# Fitting an antibody to a copper-binding protein from Pluralibacter

How does an antibody grip a surface where acidic side chains and exposed peptide backbone lie beside proline, methionine and tryptophan? Polar groups need partners when they give up water, while nonpolar groups need a close fit. Our site, on a copper-binding protein from Pluralibacter, poses both problems.

Here is the target, possibly one domain of that protein: MTSAHAETSASAQPQPAAAVYRIHGVVKATAPGAVTLAHEAVPELQWPAMTMPFTLASGLTPPPLKVDQAVEADVSLVDGRYVITAIRPRG

Here is our starting antibody Fv: VH: EVQLVESGAEVKKPGSSVKVSCKASGYIPINSNTHWVRQAPGQGLEWMGGIVNILGIPYYAQKFQGRVTITADESTSTAYMELSSLRSEDTAVYYCARYVLLSKTYKVVWGQGTTVTVSS VL: QSALTQPASVSGSLGQSVTISCTGTSSNIGGYGYVSWYQQHPGKAPNLMIYETNRASGVSNRFSGSKSGNTASLTISGLQAEDEADYYCSSTDSSEGRVFGGGTKLTVL

Co-folded model of the target and the binder:
Amino acid sequence: MTSAHAETSASAQPQPAAAVYRIHGVVKATAPGAVTLAHEAVPELQWPAMTMPFTLASGLTPPPLKVDQAVEADVSLVDGRYVITAIRPRG
Amino acid sequence: EVQLVESGAEVKKPGSSVKVSCKASGYIPINSNTHWVRQAPGQGLEWMGGIVNILGIPYYAQKFQGRVTITADESTSTAYMELSSLRSEDTAVYYCARYVLLSKTYKVVWGQGTTVTVSS
Amino acid sequence: QSALTQPASVSGSLGQSVTISCTGTSSNIGGYGYVSWYQQHPGKAPNLMIYETNRASGVSNRFSGSKSGNTASLTISGLQAEDEADYYCSSTDSSEGRVFGGGTKLTVL
Repeated sequence: MTSAHAETSASAQPQPAAAVYRIHGVVKATAPGAVTLAHEAVPELQWPAMTMPFTLASGLTPPPLKVDQAVEADVSLVDGRYVITAIRPRG
Repeated sequence: EVQLVESGAEVKKPGSSVKVSCKASGYIPINSNTHWVRQAPGQGLEWMGGIVNILGIPYYAQKFQGRVTITADESTSTAYMELSSLRSEDTAVYYCARYVLLSKTYKVVWGQGTTVTVSS
Repeated sequence: QSALTQPASVSGSLGQSVTISCTGTSSNIGGYGYVSWYQQHPGKAPNLMIYETNRASGVSNRFSGSKSGNTASLTISGLQAEDEADYYCSSTDSSEGRVFGGGTKLTVL
């Protein structure tokens, strides 16, 4: 039962990871657990450039964010919300 | 499978407004958005805007900014596009298209089209 | 005037291959543009054929898409009568949202 066939079919198949979208934008507002970005288009989502709020993941400790700061964010869809899981200044 | 049914044909006078509905049925993932595309007789496709359905956040082509309003009612799985201050140049077939995102793949479902005729 | 440039028409014989071009700019196809190809038969809604370089579900492997610089291409091999239709490219644009090409009428001879 150590054949590659049985182990591959049962345990080696990866579970699909939640899609992660790399989003480039400018901070327009901050609030507890949230940030509003004016972001560039996100082609994978068929989103044009627009301004919208994002939820910060619980447990995320972002760097200090200032209005008008350029950022890059990693975003996933979790429970009907677009959640930032990482955010960093963009040079 | 997702199907989109649009409201019926409209005949409108210049200066009036039209509101087209687009009702989705079948399985609809929460991460979908609806776009509106029109096609004048004998012409190509023209993007008007769209909406992120679960957030209710619309976005508009610059050409239509100020004349188009796009909304969604998720309790009825229906999106709406309203175009105001109609002109004869707005005579077209108006399509809704639903982008359905599945594990980073796309399925695009189109409504049957709504003919809007603007004439005096 | 369309933001993406396509030839107005192309033709090919049954069993042959044709390629339809779609040229944009660095703000769309040449940048972050997500290119899609749609087929439209007369009186019908468009149908997604290619998204980026992937075939949509149920689309024959006779259809393929490619992109280089500011130009995307749709290639249809083994032409069949039902391939006769209008073909549109579309792309995300950095400032205009989504843009379409003017369309290409494919005639199968």

All structures and binding effects we discuss are predicted by computation, and none is measured in the laboratory. Antibody residues are labelled heavy or light and numbered sequentially along each chain. We compare each mutant with the parent sequence, meaning the best design up to that point.

## 1. Light R98I

We begin in CDR-L3, where light R98I is predicted to destabilize the complex. The arginine hydrogen-bonds to target Gln46, which an isoleucine side chain cannot do. That loss is the likely cause, although the mutant cannot be placed reliably on the target.

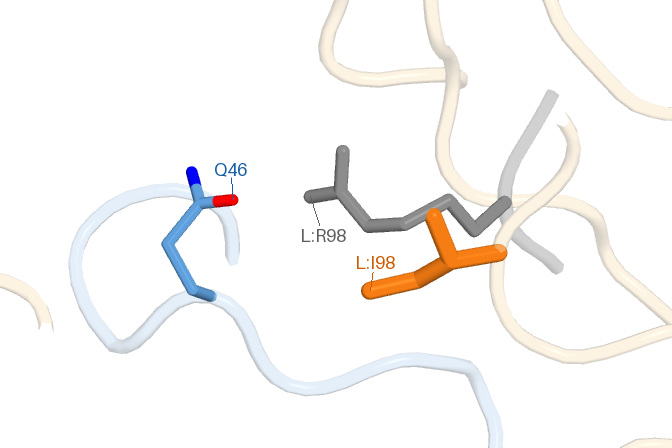
Light R98I is shown near target Gln46, with the old side chain gray, the new one orange and the target blue. The close-ups each come from a single predicted structure, whose polar contacts are dashed; the text follows the consensus of the predictions, so the two can differ.

## 2. Light R98T

At the same position, light R98T is predicted to destabilize the complex severely. Threonine can donate a hydrogen bond, but is probably too short to reach target Gln46. There is no dependable structure to confirm this, and we keep arginine.

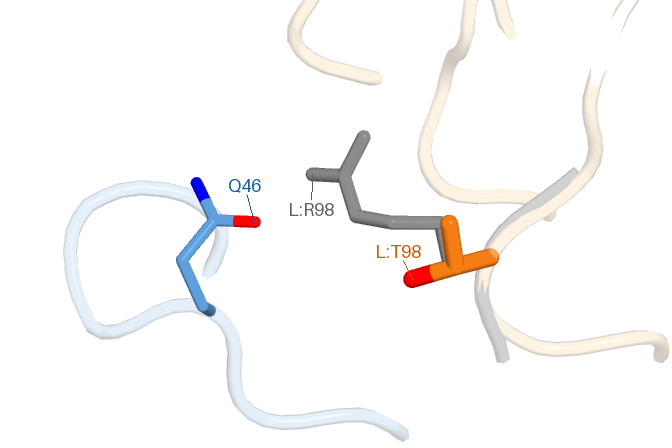
Light R98T is overlaid on the parent's pose near target Gln46.

## 3. Heavy I30R

For heavy I30R, in CDR-H1, the prediction is strong destabilization. The isoleucine rests against target Leu77. The mutant's placement is uncertain, but a long, charged side chain plausibly makes a poor partner for leucine.

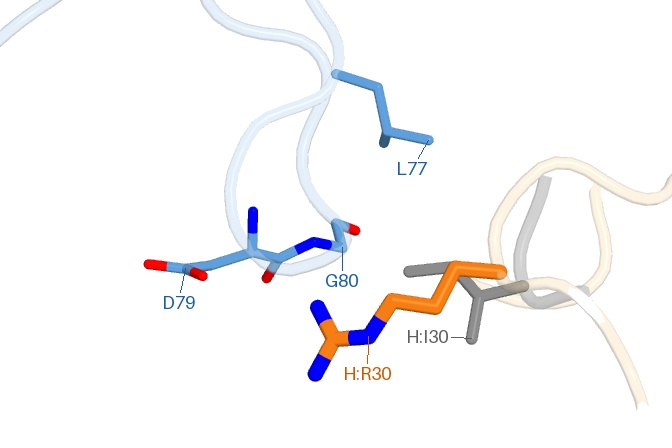
Heavy I30R appears with target Leu77, Asp79 and Gly80.

## 4. Heavy L55Q

Heavy L55Q, in CDR-H2, is also predicted to destabilize the complex greatly. Leucine lies against target Tyr82, and glutamine's amide would be costlier to pull out of water. Without a trustworthy model of the mutant, that remains an inference.

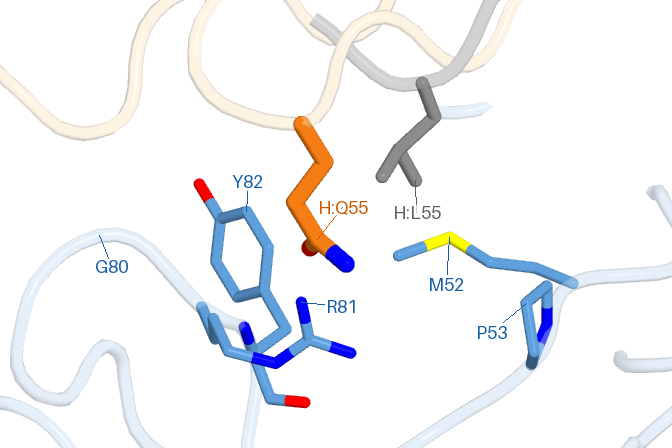
Heavy L55Q is drawn with target residues including Met52, Pro53 and Tyr82.

## 5. Heavy N33Q and light G31R

Together, heavy N33Q and light G31R are predicted to destabilize the complex. Heavy Asn33, in CDR-H1, hydrogen-bonds to the backbone of target Leu45, while light Gly31, in CDR-L1, has no lasting contact. Glutamine's extra methylene may misplace the amide, but the new geometry is unresolved and we cannot separate the replacements.

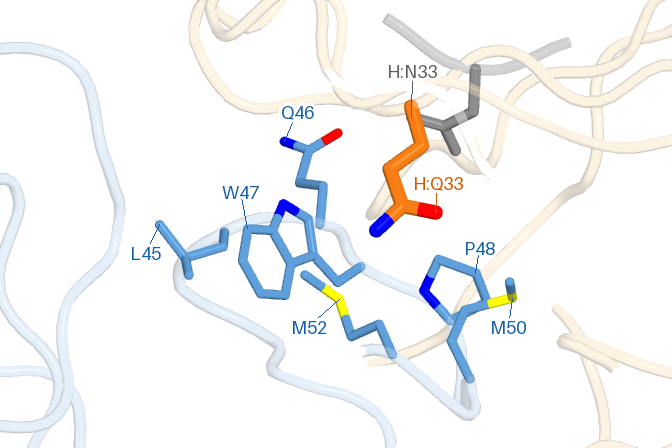
Heavy N33Q is shown with target residues including Leu45, Gln46 and Trp47.

## 6. Heavy V52I

Back in CDR-H2, heavy V52I is predicted to stabilize the complex. Valine touches target Trp47; isoleucine keeps that contact and also reaches target Met50 and Met52. Its extra carbon seems to fill nonpolar space. The antibody also shifts, and heavy Tyr106 gains a hydrogen bond to target Gln46. This mutant becomes the parent sequence.

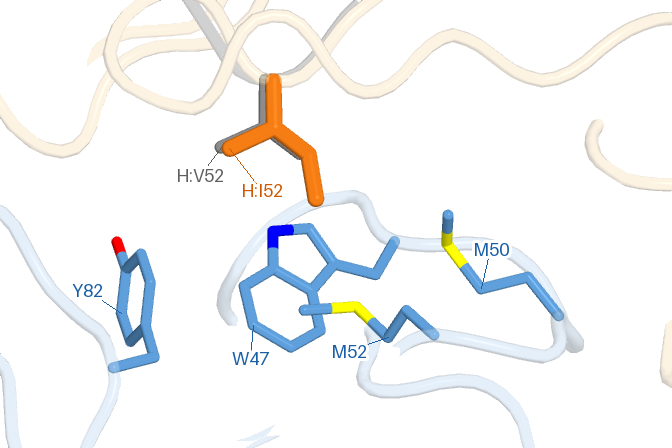
Heavy V52I appears with target Trp47, Met50, Met52 and Tyr82, the old antibody overlaid on the new pose.

## 7. Heavy Y99N and light Y34H

Combining heavy Y99N with light Y34H is predicted to destabilize the complex sharply. In CDR-H3, heavy Tyr99 leans on target Gln46, which asparagine only grazes. In CDR-L1, light Tyr34 covers target Pro43 and Glu44, whereas histidine keeps just the proline.

As the antibody moves, heavy His35 and Tyr106 lose hydrogen bonds to target Gln46, and heavy Ile52 leaves target Met52. New contacts, heavy Leu55 with target Trp47 and heavy Leu101 with target Glu44, apparently cannot compensate. Disruption around the glutamine is a plausible cause, though neither replacement is tested alone.

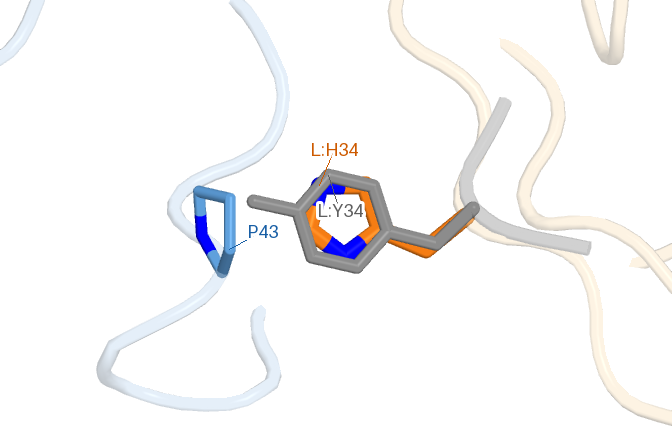
Light Y34H appears beside target Pro43, the old antibody overlaid on the new pose.

## 8. Light Y34L and light R98K

With light Y34L and light R98K, predicted stability is essentially unchanged. Leucine still covers target Pro43 and Glu44, and lysine still hydrogen-bonds to target Gln46, although a shift costs heavy Tyr106 its bond to that glutamine. Lysine seems to offer the long-reaching donor that isoleucine and threonine lack. The parent sequence stays.

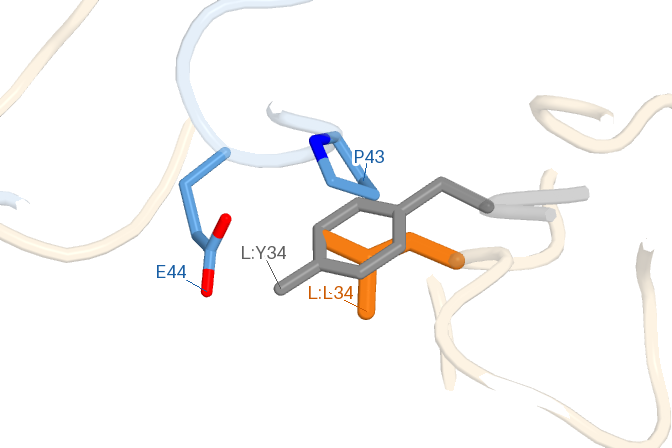
Light Y34L is drawn with target Pro43 and Glu44.

## 9. Heavy P58L and heavy L102I

Heavy P58L plus heavy L102I is predicted to destabilize the complex severely. Heavy Pro58, in CDR-H2, only brushes target Met50, and heavy Leu102, in CDR-H3, has no consistent partner. These contacts do not explain the result, and the mutant has no reliable placement. Altered loop shape is one possibility.

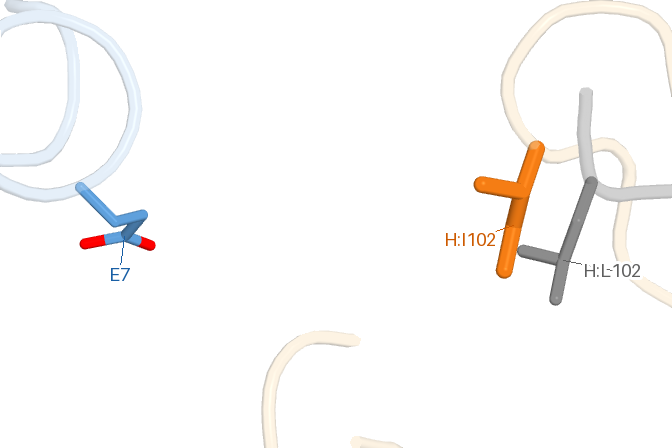
Heavy L102I is shown with target Glu7.

## 10. Light T92W

Light T92W, in CDR-L3, is predicted to stabilize the complex. In the parent sequence, threonine merely skims target Ala41 and Pro43. Tryptophan settles against both and extends to target Gln46, Trp47 and Pro48. Its broad ring presumably buries enough surface to outweigh the lost hydrogen bond between heavy Tyr106 and target Gln46. We carry it forward.

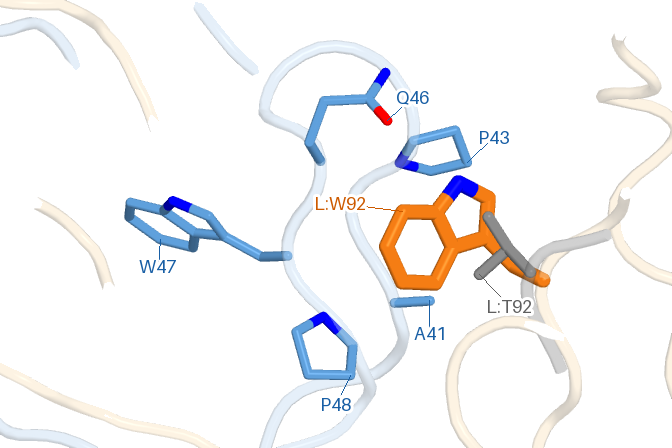
Light T92W appears with target Ala41, Pro43, Gln46, Trp47 and Pro48.

## 11. Heavy I54S

Heavy I54S leaves predicted stability about where it is. This CDR-H2 isoleucine sits against target Gly80, which serine scarcely reaches. The contact therefore seems to contribute little, perhaps because glycine offers so little surface. We retain isoleucine.

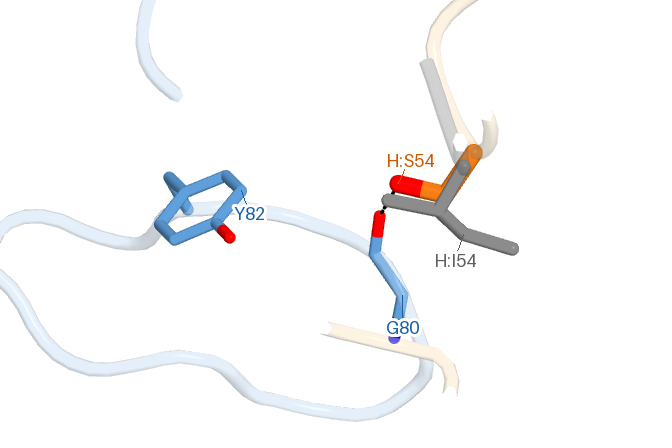
Heavy I54S is drawn with target Gly80 and Tyr82.

## 12. Heavy Y27N

In CDR-H1, heavy Y27N is predicted to be roughly neutral. Neither tyrosine nor asparagine makes persistent contact with the target, which fits that outcome. The parent sequence is unchanged.

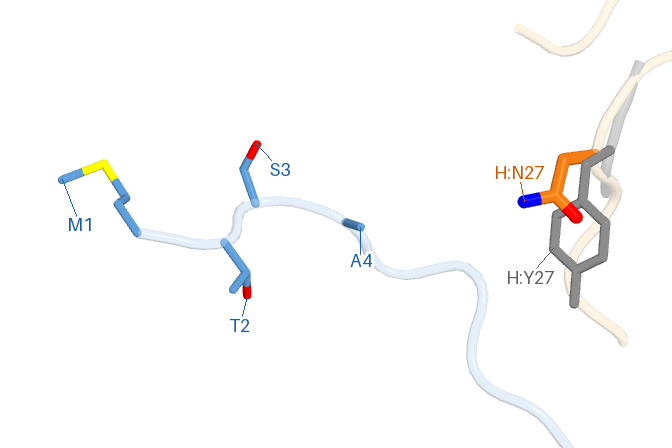
Heavy Y27N is shown with target Met1 through Ala4.

## 13. Heavy N33W and light Y32A

Pairing heavy N33W with light Y32A is predicted to destabilize the complex greatly. Heavy Asn33 now hydrogen-bonds to the backbone of target Leu45 and Gln46, and light Tyr32, in CDR-L1, touches target Ala41. Tryptophan may crowd that backbone while alanine gives up contact. With the mutant's arrangement uncertain, we cannot apportion the effect.

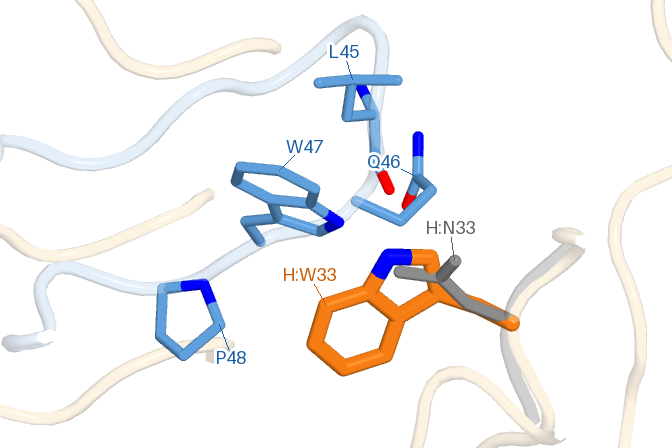
Heavy N33W is overlaid on the parent's pose near target Leu45 through Pro48.

## 14. Light Y32G

On its own, light Y32G is predicted to destabilize the complex. The contact with target Ala41 disappears, the antibody repositions, and heavy Asn31 loses touch with target Leu77. Beyond removing the ring, glycine may loosen the loop.

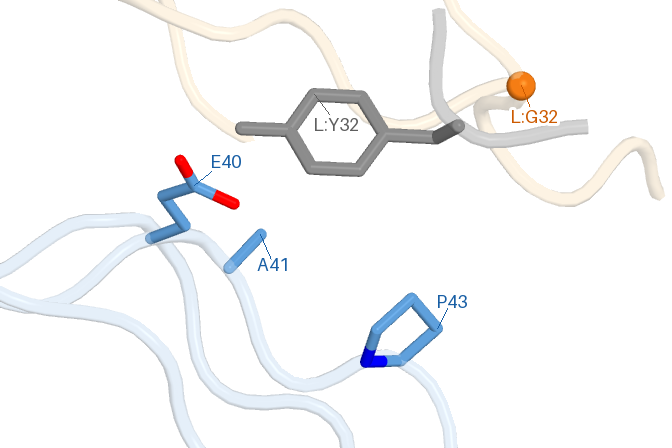
Light Y32G appears with target Glu40, Ala41 and Pro43.

## 15. Light G31R and light Y32L

Light G31R with light Y32L is predicted to stabilize the complex. Where glycine has no regular partner, arginine forms a salt bridge with target Glu40. Leucine meets target Pro43 in place of tyrosine's contact with Ala41. Charge pairing and nonpolar fit may both help, but the credit belongs to the pair; G31R also occurs in mutant 5, with a different companion and the opposite outcome. Both replacements enter the parent sequence.

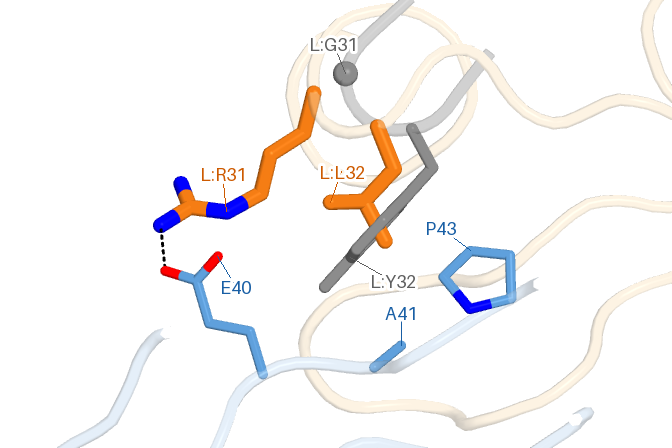
Light G31R and Y32L are drawn with target Glu40, Ala41 and Pro43.

## 16. Light L32H

Light L32H makes no appreciable difference to predicted stability. Histidine gives up leucine's contact with target Pro43, suggesting that it is dispensable with light Arg31 present. This points toward the salt bridge as the source of the preceding gain, without proving it. We keep leucine.

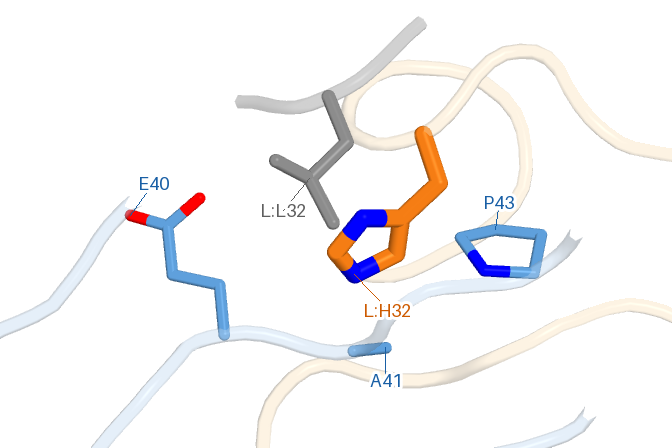
Light L32H is shown with target Glu40, Ala41 and Pro43.

## What this target asks of a binder

The best design overall is mutant 15, carrying heavy V52I and light G31R, Y32L and T92W. Its complex is predicted to be far more stable than the starting one, and its interface is modelled with confidence.

Here is its sequence: VH: EVQLVESGAEVKKPGSSVKVSCKASGYIPINSNTHWVRQAPGQGLEWMGGIINILGIPYYAQKFQGRVTITADESTSTAYMELSSLRSEDTAVYYCARYVLLSKTYKVVWGQGTTVTVSS VL: QSALTQPASVSGSLGQSVTISCTGTSSNIGRLGYVSWYQQHPGKAPNLMIYETNRASGVSNRFSGSKSGNTASLTISGLQAEDEADYYCSSWDSSEGRVFGGGTKLTVL

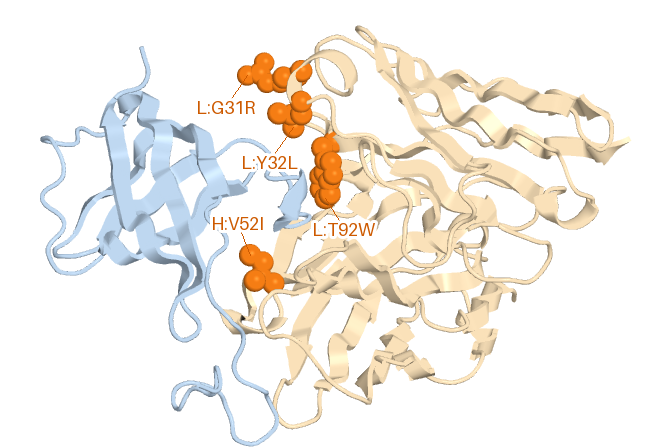
The whole final complex is shown with the target pale blue, the antibody pale orange and side chains that differ from the start as orange spheres.

The predictions favor surrounding target Gln46. Heavy Asn33, His35 and Tyr59 hydrogen-bond to its backbone, and heavy Tyr99 lies against it. Light Arg98 hydrogen-bonds to it too, as does heavy Tyr106 in the final model. Light position 98 appears to need a long donor, either arginine or, in the one pairing tested, lysine.

Around that polar center, they favor nonpolar coverage: a broad aromatic at light 92, isoleucine at heavy 52 against target Trp47 and Met52, and aliphatic side chains at heavy 30 and 55 against target Leu77 and Tyr82. Near target Glu40, they favor arginine at light 31, with leucine or histidine beside it. Heavy positions 27 and 54 look tolerant.

They disfavor short side chains at light 98, glycine at light 32, arginine at heavy 30 and glutamine at heavy 55. On the weaker evidence of paired replacements, they also argue against enlarging heavy Asn33, shrinking heavy Tyr99, or changing heavy Pro58 and Leu102 together.